# Antibody variants against the DRBM domain of Borreliella afzelii ribonuclease 3

The surface this antibody Fv covers is a patch where helices meet strands on the double-stranded RNA-binding (DRBM) domain of Borreliella afzelii ribonuclease 3. It mixes aliphatic and aromatic side chains with lysines and acidic residues.

Target sequence: DYKSLLQEYVQKKYKISPNYKLDKEIGPDHDKVFCVELYVGEKFISNGKGKSKKEAEMRAAEVALKAMED

Starting antibody: VH: QVQLVQSGAEVKKPGASVKVSCKASGYTFKVYLINWMRQAPGQGLEWMGWINPPNGKTTYADKFQGRVTFTLDTSISTAYMELSRLRSDDTAVYYCARDLDPFSFQSPFDIWGQGTLVTVSS VL: DVVMTQSPLSLPVTLGQPASISCRSSQSLVDSNGFNFLHWYLQKPGQSPQLLIYEASNRLSGVPDRFSGSGSGTDFTLKISRVEAEDVGVYYCMQSLQTPFTFGQGTKLEIK

Co-folded model of the target and the binder:
């Protein structure tokens, strides 16, 4: 779970939690796309999109964790 | 391999502007800060500021505020530094560098470009 | 601005002997979590700077273990236990606690 892994890393190193902010929702009620921004402290890290807030957050966390591989 | 490759040396007259490019490869460009430094001949290093690629947020050292602009072209993983109203004491090697830690505004820099000599003379 | 003061500015060393470089800051570089935002770089002749030590004492991967960093707050030291020819260059400390980030004046290490 990308959100859980990111939470562990950020909390261990920076003593804070990642913060996910809903940016916007796109589309009709039955087919919404959620757009989420991920921050660590005041630093904007990544975006994520998904059919739910949870999925969008997972995508943003995935981008952040994959960047750490280099 | 992770690297930053800068544009070539430039010779400019006082009052002109210069734009130095910094092309990234081998890592996730849009998560790591890009910092800019300069080093006048025979002198030490001076931090000019940074740009955060995912949102374009910038911080400039006060000394350069109003004369320097950092920009990005994320489609080609490239950062730019433009310095305007050049004077002879802007002659220096200019460096870009990425942060070691993608989650901090307080990171040291682990990958540096090769440097770009900008000479300002009449 | 945080002023970073290095000493010595010139450091001739006999090959194989130890070297020590001091860096002092005008204010504490320790954050609320206990981390020191003090880093060391080496700029070899004709090259870009390279990171050696981050957060006072952590060696970057690939940096030989003859390099070590120590100190906290305002006083920091970089030591080379046994200087080799490839260690020649200018050493800089840098603080990243707050903007503008600032470097020491540099210490030029030469083999005598």
């Amino acid at each position: 779970d990308y959100k859980s892994l990111l939470q562990e890393y950020v909390q261990k190193k920076y003593k804070i939690s990642p913060n996910y902010k809903l940016d916007k929702e796109i589309g009709p009620d039955h087919d919404k796309v959620f757009c989420v921004e991920l921050y660590v402290g005041e630093k904007f890290i990544s975006n994520g999109k998904g059919k739910s807030k949870k999925e969008a957050e997972m995508r943003a966390a995935e981008v952040a964790l994959k960047a750490m591989e280099d | 391999q992770v690297q930053l490759v800068q544009s070539g040396a430039e010779v400019k007259k006082p009052g002109a502007s210069v734009k130095v490019s910094c092309k990234a490869s081998g890592y996730t460009f849009k998560v790591y800060l890009i910092n800019w430094m300069r080093q006048a001949p025979g002198q030490g290093l001076e931090w000019m500021g940074w740009i955060n690629p995912p949102n374009g947020k910038t911080t400039y050292a006060d000394k350069f505020q109003g004369r320097v602009t950092f920009t990005l072209d994320t489609s080609i993983s490239t950062a730019y530094m433009e310095l305007s109203r050049l004077r002879s004491d802007d002659t220096a090697v200019y460096y870009c560098a990425r942060d070691l830690d993608p989650f901090s505004f307080q990171s040291p820099f682990d990958i540096w470009g090769q440097g770009t000599l900008v000479t300002v003379s009449s | 601005d945080v002023v970073m003061t290095q000493s010595p500015l010139s450091l001739p060393v006999t090959l194989g002997q130890p070297a020590s470089i001091s860096c002092r800051s005008s204010q504490s570089l320790v954050d609320s979590n206990g981390f020191n935002f003090l880093h060391w770089y080496l700029q070899k002749p004709g090259q870009s700077p390279q990171l050696l030590i981050y957060e006072a004492s952590n060696r970057l991967s690939g940096v030989p273990d003859r390099f070590s960093g120590s100190g906290s707050g305002t006083d920091f030291t970089l030591k080379i236990s046994r200087v080799e020819a490839e260690d020649v260059g200018v050493y800089y400390c840098m603080q990243s606690l707050q903007t503008p980030f600032t470097f020491g004046q540099g210490t030029k290490l030469e083999i005598k």

All structures here are generated by a model, and all effects on binding are computed from them rather than measured. Residues are numbered sequentially along each chain, with the antibody's marked heavy or light. Each mutant is built from, and compared with, the best design so far: the incumbent.

1. Heavy Val31 rests on target Ala67, while heavy Ser104 touches target Tyr14 and hydrogen-bonds through its backbone to target Lys43. What is the net effect of changing valine 31 to threonine and serine 104 to methionine? Prediction: a net loss in binding. The mutant has no reliable modelled pose, so contacts cannot say which replacement is responsible.

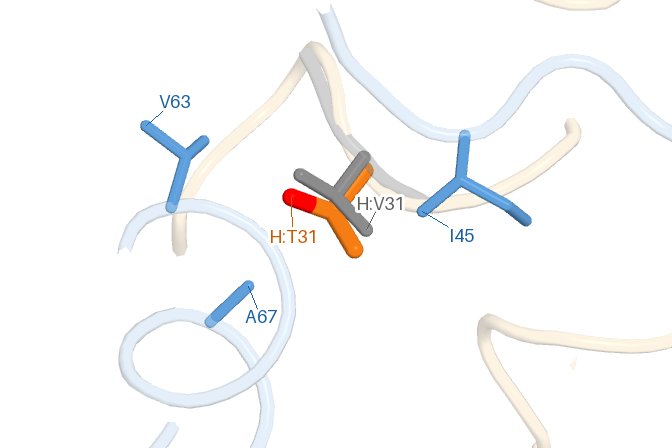
Heavy valine 31 to threonine near target Ile45, Val63 and Ala67, with the old side chain gray, the new orange and target residues blue. In every panel, a dashed line is a polar contact in that particular model; the text counts only contacts that most of the models share.

2. What should we expect from heavy valine 31 to aspartate alone, at that same contact with target Ala67? Prediction: greatly diminished binding. The pose is uncertain, but a charge is probably costly to bury against this nonpolar spot.

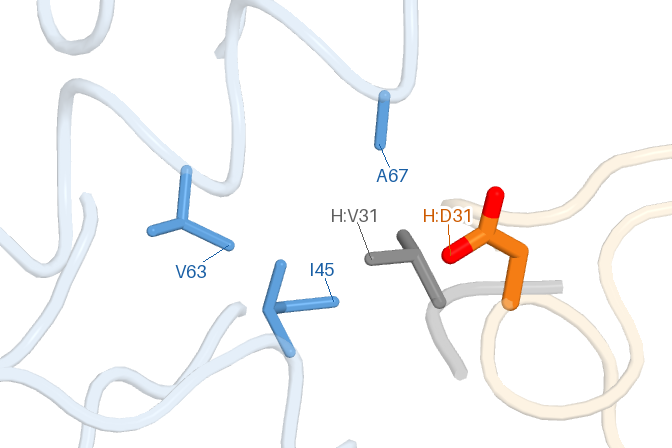
Heavy valine 31 to aspartate, near target Ile45, Val63 and Ala67.

3. Heavy Pro54 lies against target Phe44 and Ile45, and light Phe37 has no steady target contact. Proline 54 to glycine with phenylalanine 37 to tyrosine: gain, loss, or wash? Prediction: a large gain, making this the incumbent. Heavy Gly54 only grazes target Phe44, light Tyr37 finds no lasting partner, and light Asn33 loosens from target Lys15. These contacts do not explain the gain, though glycine may let the loop relax.

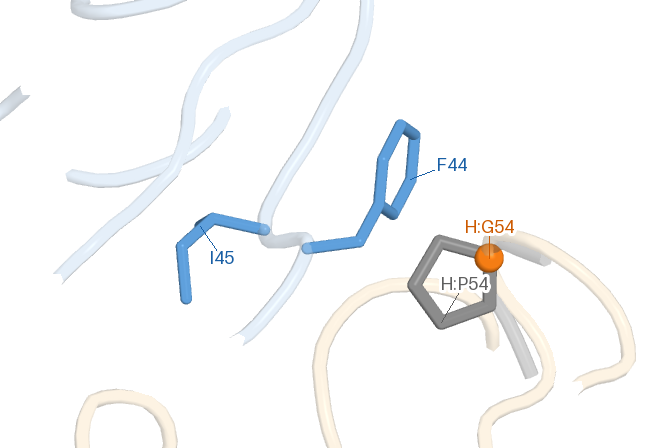
Heavy proline 54 to glycine, beside target Phe44 and Ile45.

4. Heavy Phe103 nestles among target Leu6, Tyr9, Tyr14, Val40, Ile45, Ala64 and Met68; light Asn33 brushes target Tyr14 and Lys15. Does changing phenylalanine 103 to tyrosine and asparagine 33 to tyrosine beat the incumbent? Prediction: no, it underperforms badly. No dependable pose emerges. A hydroxyl may be unwelcome in that oily pocket, but the light replacement could also be responsible.

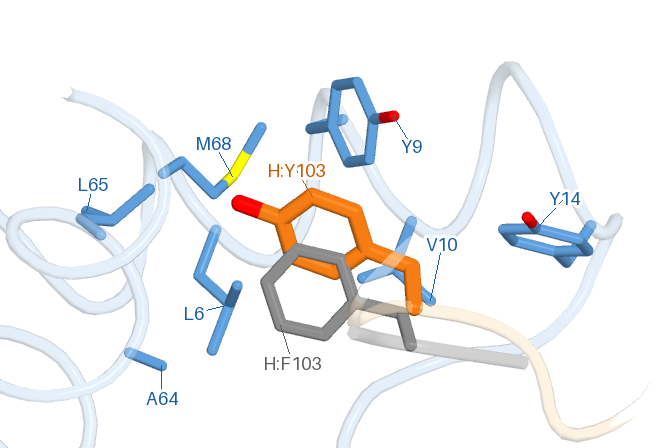
Heavy phenylalanine 103 to tyrosine, overlaid on the incumbent's pose near target Leu6, Tyr9 and Met68.

5. Heavy Phe105 leans on target Glu42 and Lys43. What does phenylalanine 105 to tyrosine do to binding? Prediction: nothing notable, so the incumbent stays. The new ring keeps both contacts, and its hydroxyl apparently adds little.

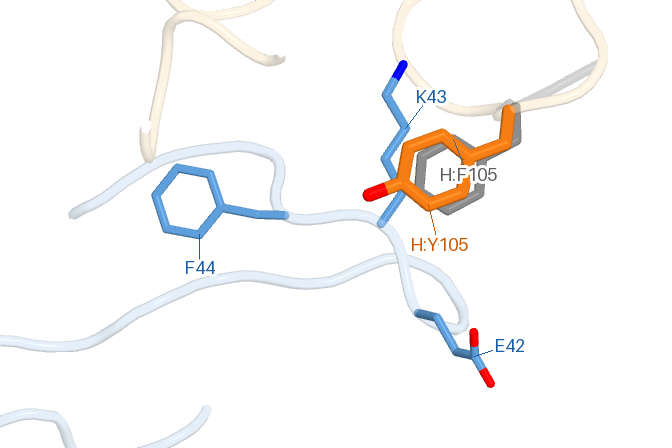
Heavy phenylalanine 105 to tyrosine, beside target Glu42 and Lys43.

6. Heavy Leu33 sits against target Lys43. Is leucine 33 to isoleucine likely to reinforce the interaction? Prediction: no, it likely undermines it. The contact survives, leaving the loss unexplained, though branching nearer the backbone may fit less comfortably.

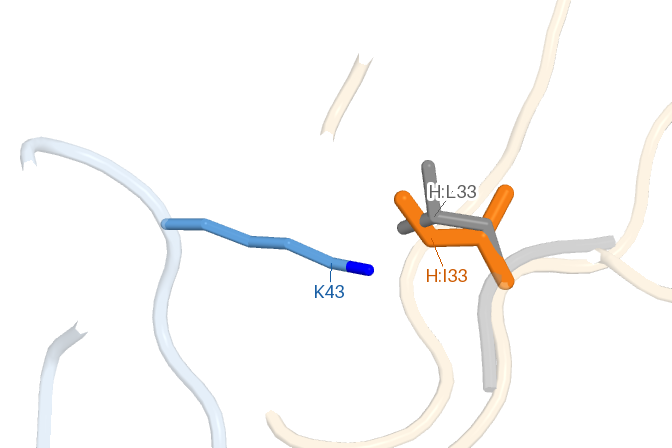
Heavy leucine 33 to isoleucine, beside target Lys43.

7. Heavy Val31 touches target Ala67, and the backbone of heavy Pro102 hydrogen-bonds to target Lys43. What is the net effect of valine 31 to isoleucine plus proline 102 to isoleucine? Prediction: a large net loss. Both contacts persist, and heavy Ile31, Ile102 and Phe103 gain target Ile45, Ala64 and Val10 respectively, while heavy Thr28 leaves target Ala67. The extra packing may not repay crowding or the loss of proline's rigidity.

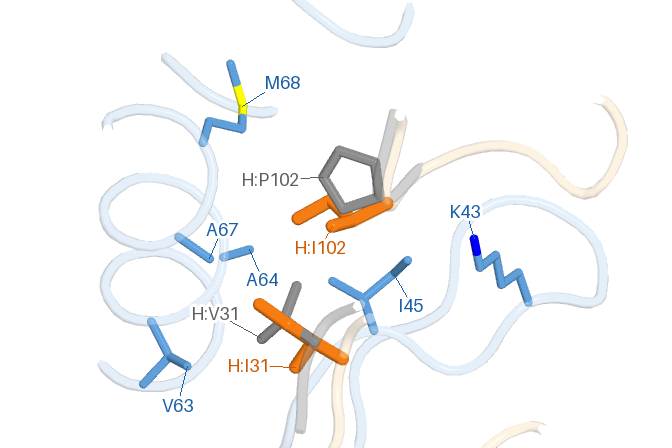
Heavy proline 102 to isoleucine and valine 31 to isoleucine, near target Lys43, Ile45, Ala64 and Ala67.

8. Heavy Lys30 grazes target Ile45, heavy Tyr32 rests on target Ala67 and hydrogen-bonds to its backbone, and light Phe35 touches target Lys13. What is expected from lysine 30 to threonine, tyrosine 32 to arginine and phenylalanine 35 to isoleucine? Prediction: enhanced binding, and all three carry forward. Heavy Arg32 keeps the backbone bond and adds a salt bridge to target Asp70, while heavy Thr30 stays peripheral. Light Ile35 spans target Lys13 and Tyr14. Elsewhere, light Asn33 engages target Tyr14 and Lys15, heavy Phe103 reaches target Val10, and heavy Thr28 leaves target Ala67. Charge pairing and a closer light-chain fit may both help, but their shares cannot be separated.

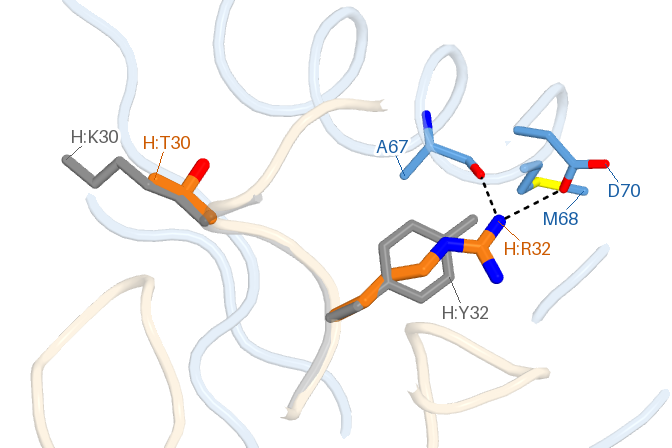
Heavy tyrosine 32 to arginine and lysine 30 to threonine, with target Ala67, Met68 and Asp70.

9. Heavy phenylalanine 105 to leucine removes the ring lying on target Glu42 and Lys43. Gain, loss, or wash? Prediction: a wash, and the incumbent stands. Leucine covers the same pair, suggesting that aromaticity is dispensable here.

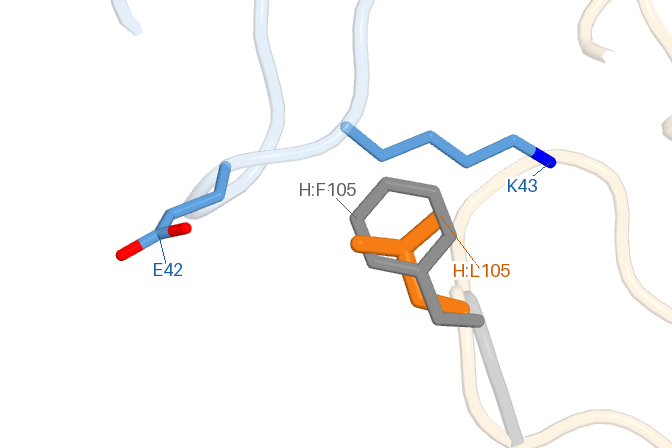
Heavy phenylalanine 105 to leucine, beside target Glu42 and Lys43.

10. Light Asp31 has no persistent contact with the target. Does aspartate 31 to histidine outperform the incumbent? Prediction: yes, and this mutant takes its place. Histidine makes no steady contact either, but heavy Asp99 gains a salt bridge to target Lys43. Hydrogen bonds also form from heavy Arg98 to the target's Asp70 backbone and from heavy Asp101 to target Tyr9, while light Asn33 loses its bond to target Tyr14. The benefit seems indirect, perhaps through altered charge or loop positioning.

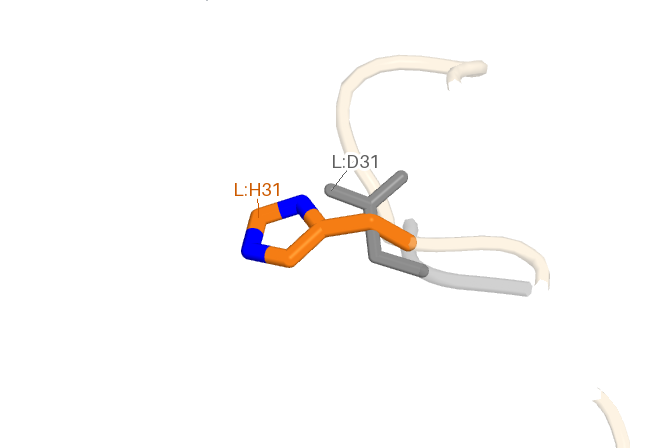
Light aspartate 31 to histidine, with no target residue near enough to draw.

11. Heavy Phe105 covers target Glu42 and Lys43, whereas light Leu97 has no regular target partner. What do phenylalanine 105 to leucine and leucine 97 to phenylalanine do together? Prediction: binding holds steady, and neither is kept. Heavy Leu105 retains both contacts and light Phe97 gains none. Heavy Asp99 and Ser104 lose their bonds to target Lys43, at no apparent net cost.

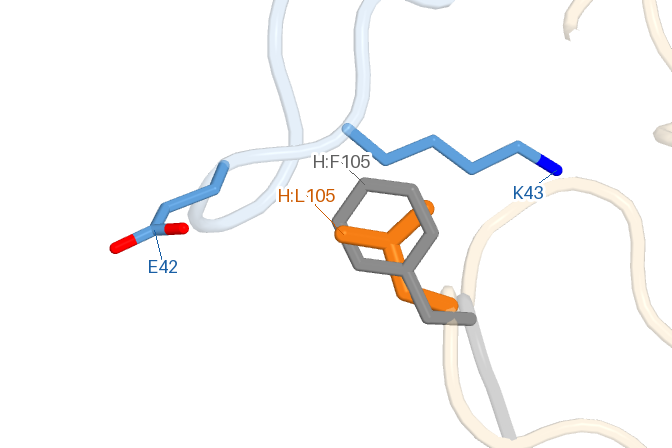
Heavy phenylalanine 105 to leucine in the double mutant, beside target Glu42 and Lys43.

12. Heavy Tyr27 lies against target Asp70. Is tyrosine 27 to asparagine likely to reinforce the interaction? Prediction: no, it likely leaves it as is, and the incumbent remains. Asparagine hardly reaches that residue, but heavy Val2 and Thr28 settle onto target Asp70 and Ala67 respectively, possibly compensating.

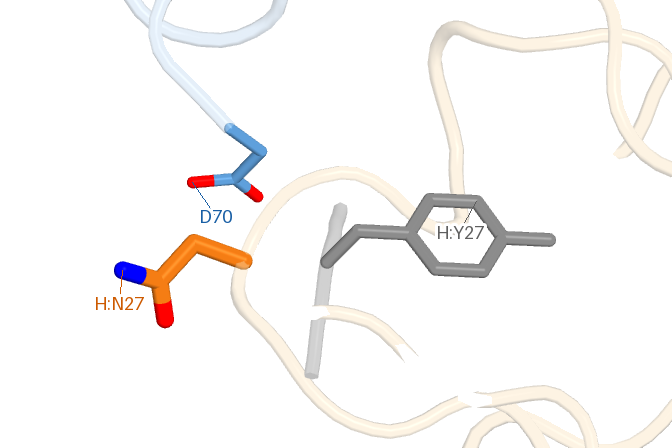
Heavy tyrosine 27 to asparagine, near target Asp70.

13. Heavy Asn55 touches target Phe44, heavy Pro102 meets target Lys43 and Met68, and heavy Phe105 covers target Glu42 and Lys43. What is the net effect of asparagine 55 to valine, proline 102 to tryptophan and phenylalanine 105 to glycine? Prediction: a large net loss. The antibody cannot be placed with confidence. Added bulk and flexibility could distort the third heavy loop, though no single replacement can be blamed.

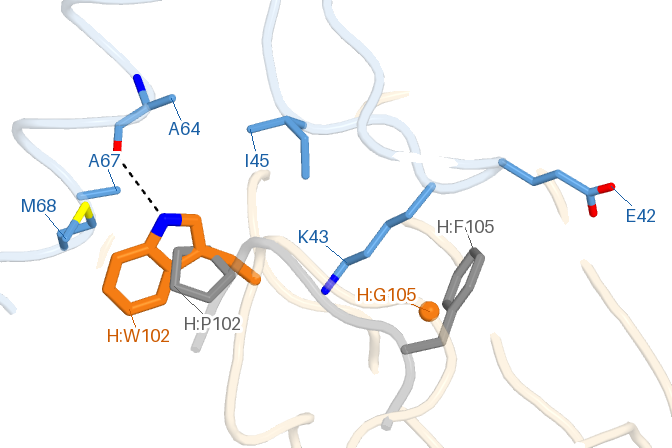
Heavy proline 102 to tryptophan and phenylalanine 105 to glycine, near target Glu42, Lys43 and Met68.

14. Heavy Gly54 just skims target Phe44. What is the expected effect of glycine 54 to serine? Prediction: diminished binding. Serine packs against that residue and hydrogen-bonds to its backbone, so contacts alone would suggest the opposite. As with the earlier proline, a side chain here may hinder a backbone shape that glycine adopts easily.

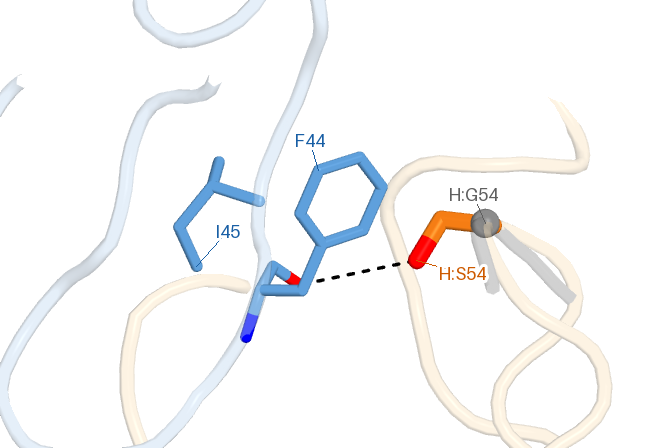
Heavy glycine 54 to serine, beside target Phe44 and Ile45.

15. Heavy Tyr27 contacts target Asp70, heavy Asn55 contacts target Phe44, and light Tyr37 brushes target Tyr14. Tyrosine 27 to arginine, asparagine 55 to isoleucine and tyrosine 37 to phenylalanine: gain, loss, or wash? Prediction: a loss. Heavy Arg27 forms no salt bridge and scarcely reaches target Asp70, where heavy Val2 and Thr28 now pack. Heavy Ile55 keeps its partner, while light Phe37 and Asn33 lose touch with target Tyr14. That loosening is one possible cause.

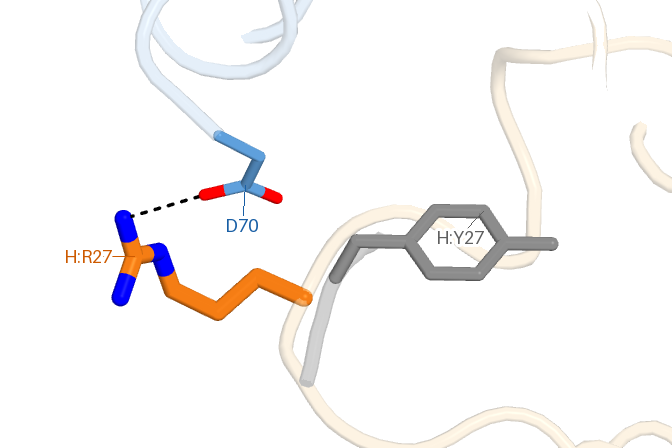
Heavy tyrosine 27 to arginine, near target Asp70.

16. Heavy Asp99 forms a salt bridge with target Lys43, and heavy Phe103 fills the target's hydrophobic pocket. Does aspartate 99 to asparagine with phenylalanine 103 to tryptophan outperform the incumbent? Prediction: no, it underperforms. Tryptophan keeps the pocket contacts and adds target Tyr14, but the salt bridge disappears, along with hydrogen bonds from heavy Arg98, Asp101 and Ser104. Lost charge, an oversized ring or both could account for it.

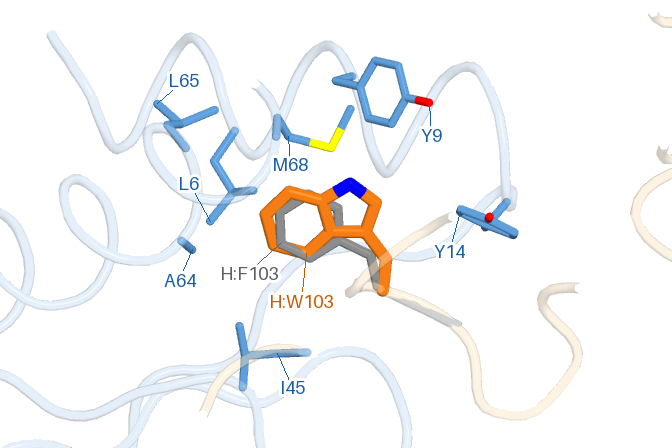
Heavy phenylalanine 103 to tryptophan, among target Leu6, Tyr9, Tyr14 and Met68.

17. Heavy Val31 meets target Ala67, heavy Asn55 meets target Phe44, and heavy Phe105 meets target Glu42 and Lys43. What do valine 31 to phenylalanine, asparagine 55 to phenylalanine and phenylalanine 105 to glutamate do to binding? Prediction: they weaken it sharply. Both new rings keep the old contacts, and heavy Phe31 adds target Val63. Heavy Glu105, however, leaves target Glu42, and heavy Asn52 and Arg98 lose their bonds to the target backbone. Crowding and repulsion between the glutamates are plausible causes.

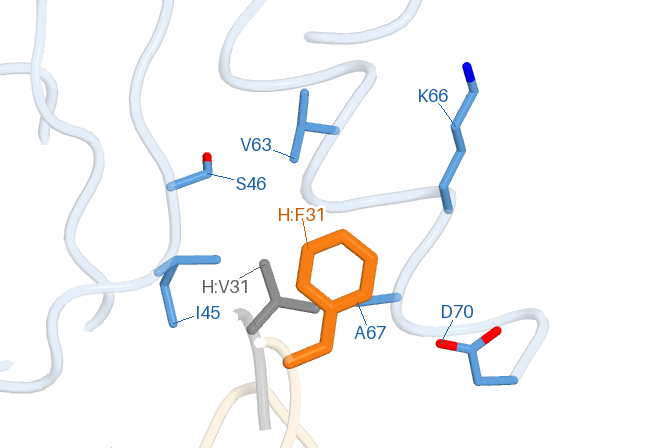
Heavy valine 31 to phenylalanine, near target Ile45, Val63 and Ala67.

18. Heavy Thr30 grazes target Ile45, heavy Phe103 occupies the pocket, and heavy Ser104 contacts target Tyr14 and Lys43. Are threonine 30 to aspartate, phenylalanine 103 to tyrosine and serine 104 to aspartate likely to reinforce the interaction? Prediction: no, they likely undermine it. Heavy Asp30 remains marginal, and heavy Tyr103 stays in the pocket, hydrogen-bonding to the target's Ala64 backbone. Heavy Asp104 loses the backbone bond to target Lys43. Burying polar groups may cost more than the new bond returns.

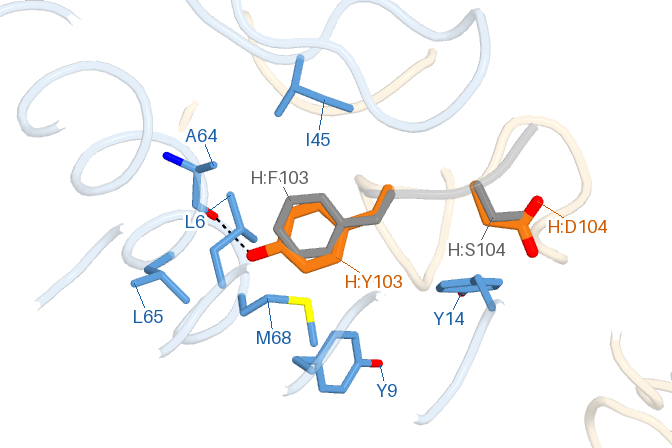
Heavy phenylalanine 103 to tyrosine and serine 104 to aspartate, near target Tyr9, Tyr14 and Ala64.

The best design overall is mutant 10, predicted to bind far better than the start, with a confidently modelled interface. It carries heavy Thr30, Arg32 and Gly54, and light His31, Ile35 and Tyr37.

Final antibody: VH: QVQLVQSGAEVKKPGASVKVSCKASGYTFTVRLINWMRQAPGQGLEWMGWINPGNGKTTYADKFQGRVTFTLDTSISTAYMELSRLRSDDTAVYYCARDLDPFSFQSPFDIWGQGTLVTVSS VL: DVVMTQSPLSLPVTLGQPASISCRSSQSLVHSNGINYLHWYLQKPGQSPQLLIYEASNRLSGVPDRFSGSGSGTDFTLKISRVEAEDVGVYYCMQSLQTPFTFGQGTKLEIK

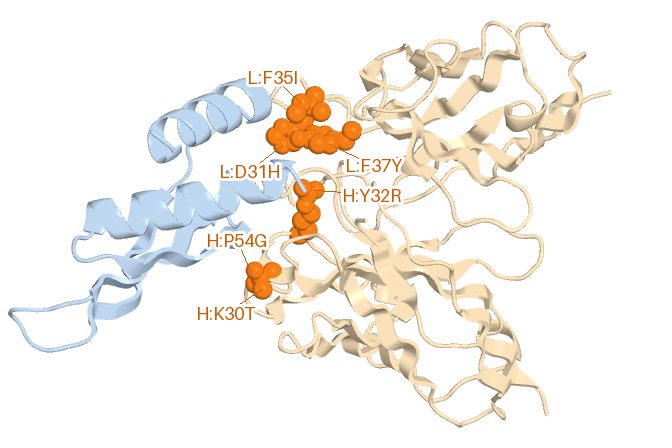
The final complex, with the target pale blue, the antibody pale orange and side chains that differ from the start as orange spheres.

So what does this target want? The predictions favor phenylalanine at heavy 103, seated in the pocket formed by target Leu6, Tyr9, Val10, Val40, Ile45, Ala64 and Met68. Around it they favor complementary polar groups: heavy Asp99 for target Lys43, heavy Asp101 and light Glu55 for target Lys13, and heavy Arg32 and Arg98 for the target backbone around Asp70. Heavy Asn52, Pro102 and Ser104 hydrogen-bond along the target strand at Lys43 and Phe44.

The models also prefer compact, nonpolar valine at heavy 31, leucine at heavy 33, glycine at heavy 54 and histidine over aspartate at light 31. Heavy 105 accepts phenylalanine, tyrosine or leucine. They argue against an acid at heavy 31 and, less certainly because the replacements came in groups, against extra bulk at heavy 31 or 102, a larger or more polar ring at heavy 103, and glycine or glutamate at heavy 105. Extra contacts alone are a poor guide to predicted binding on this surface.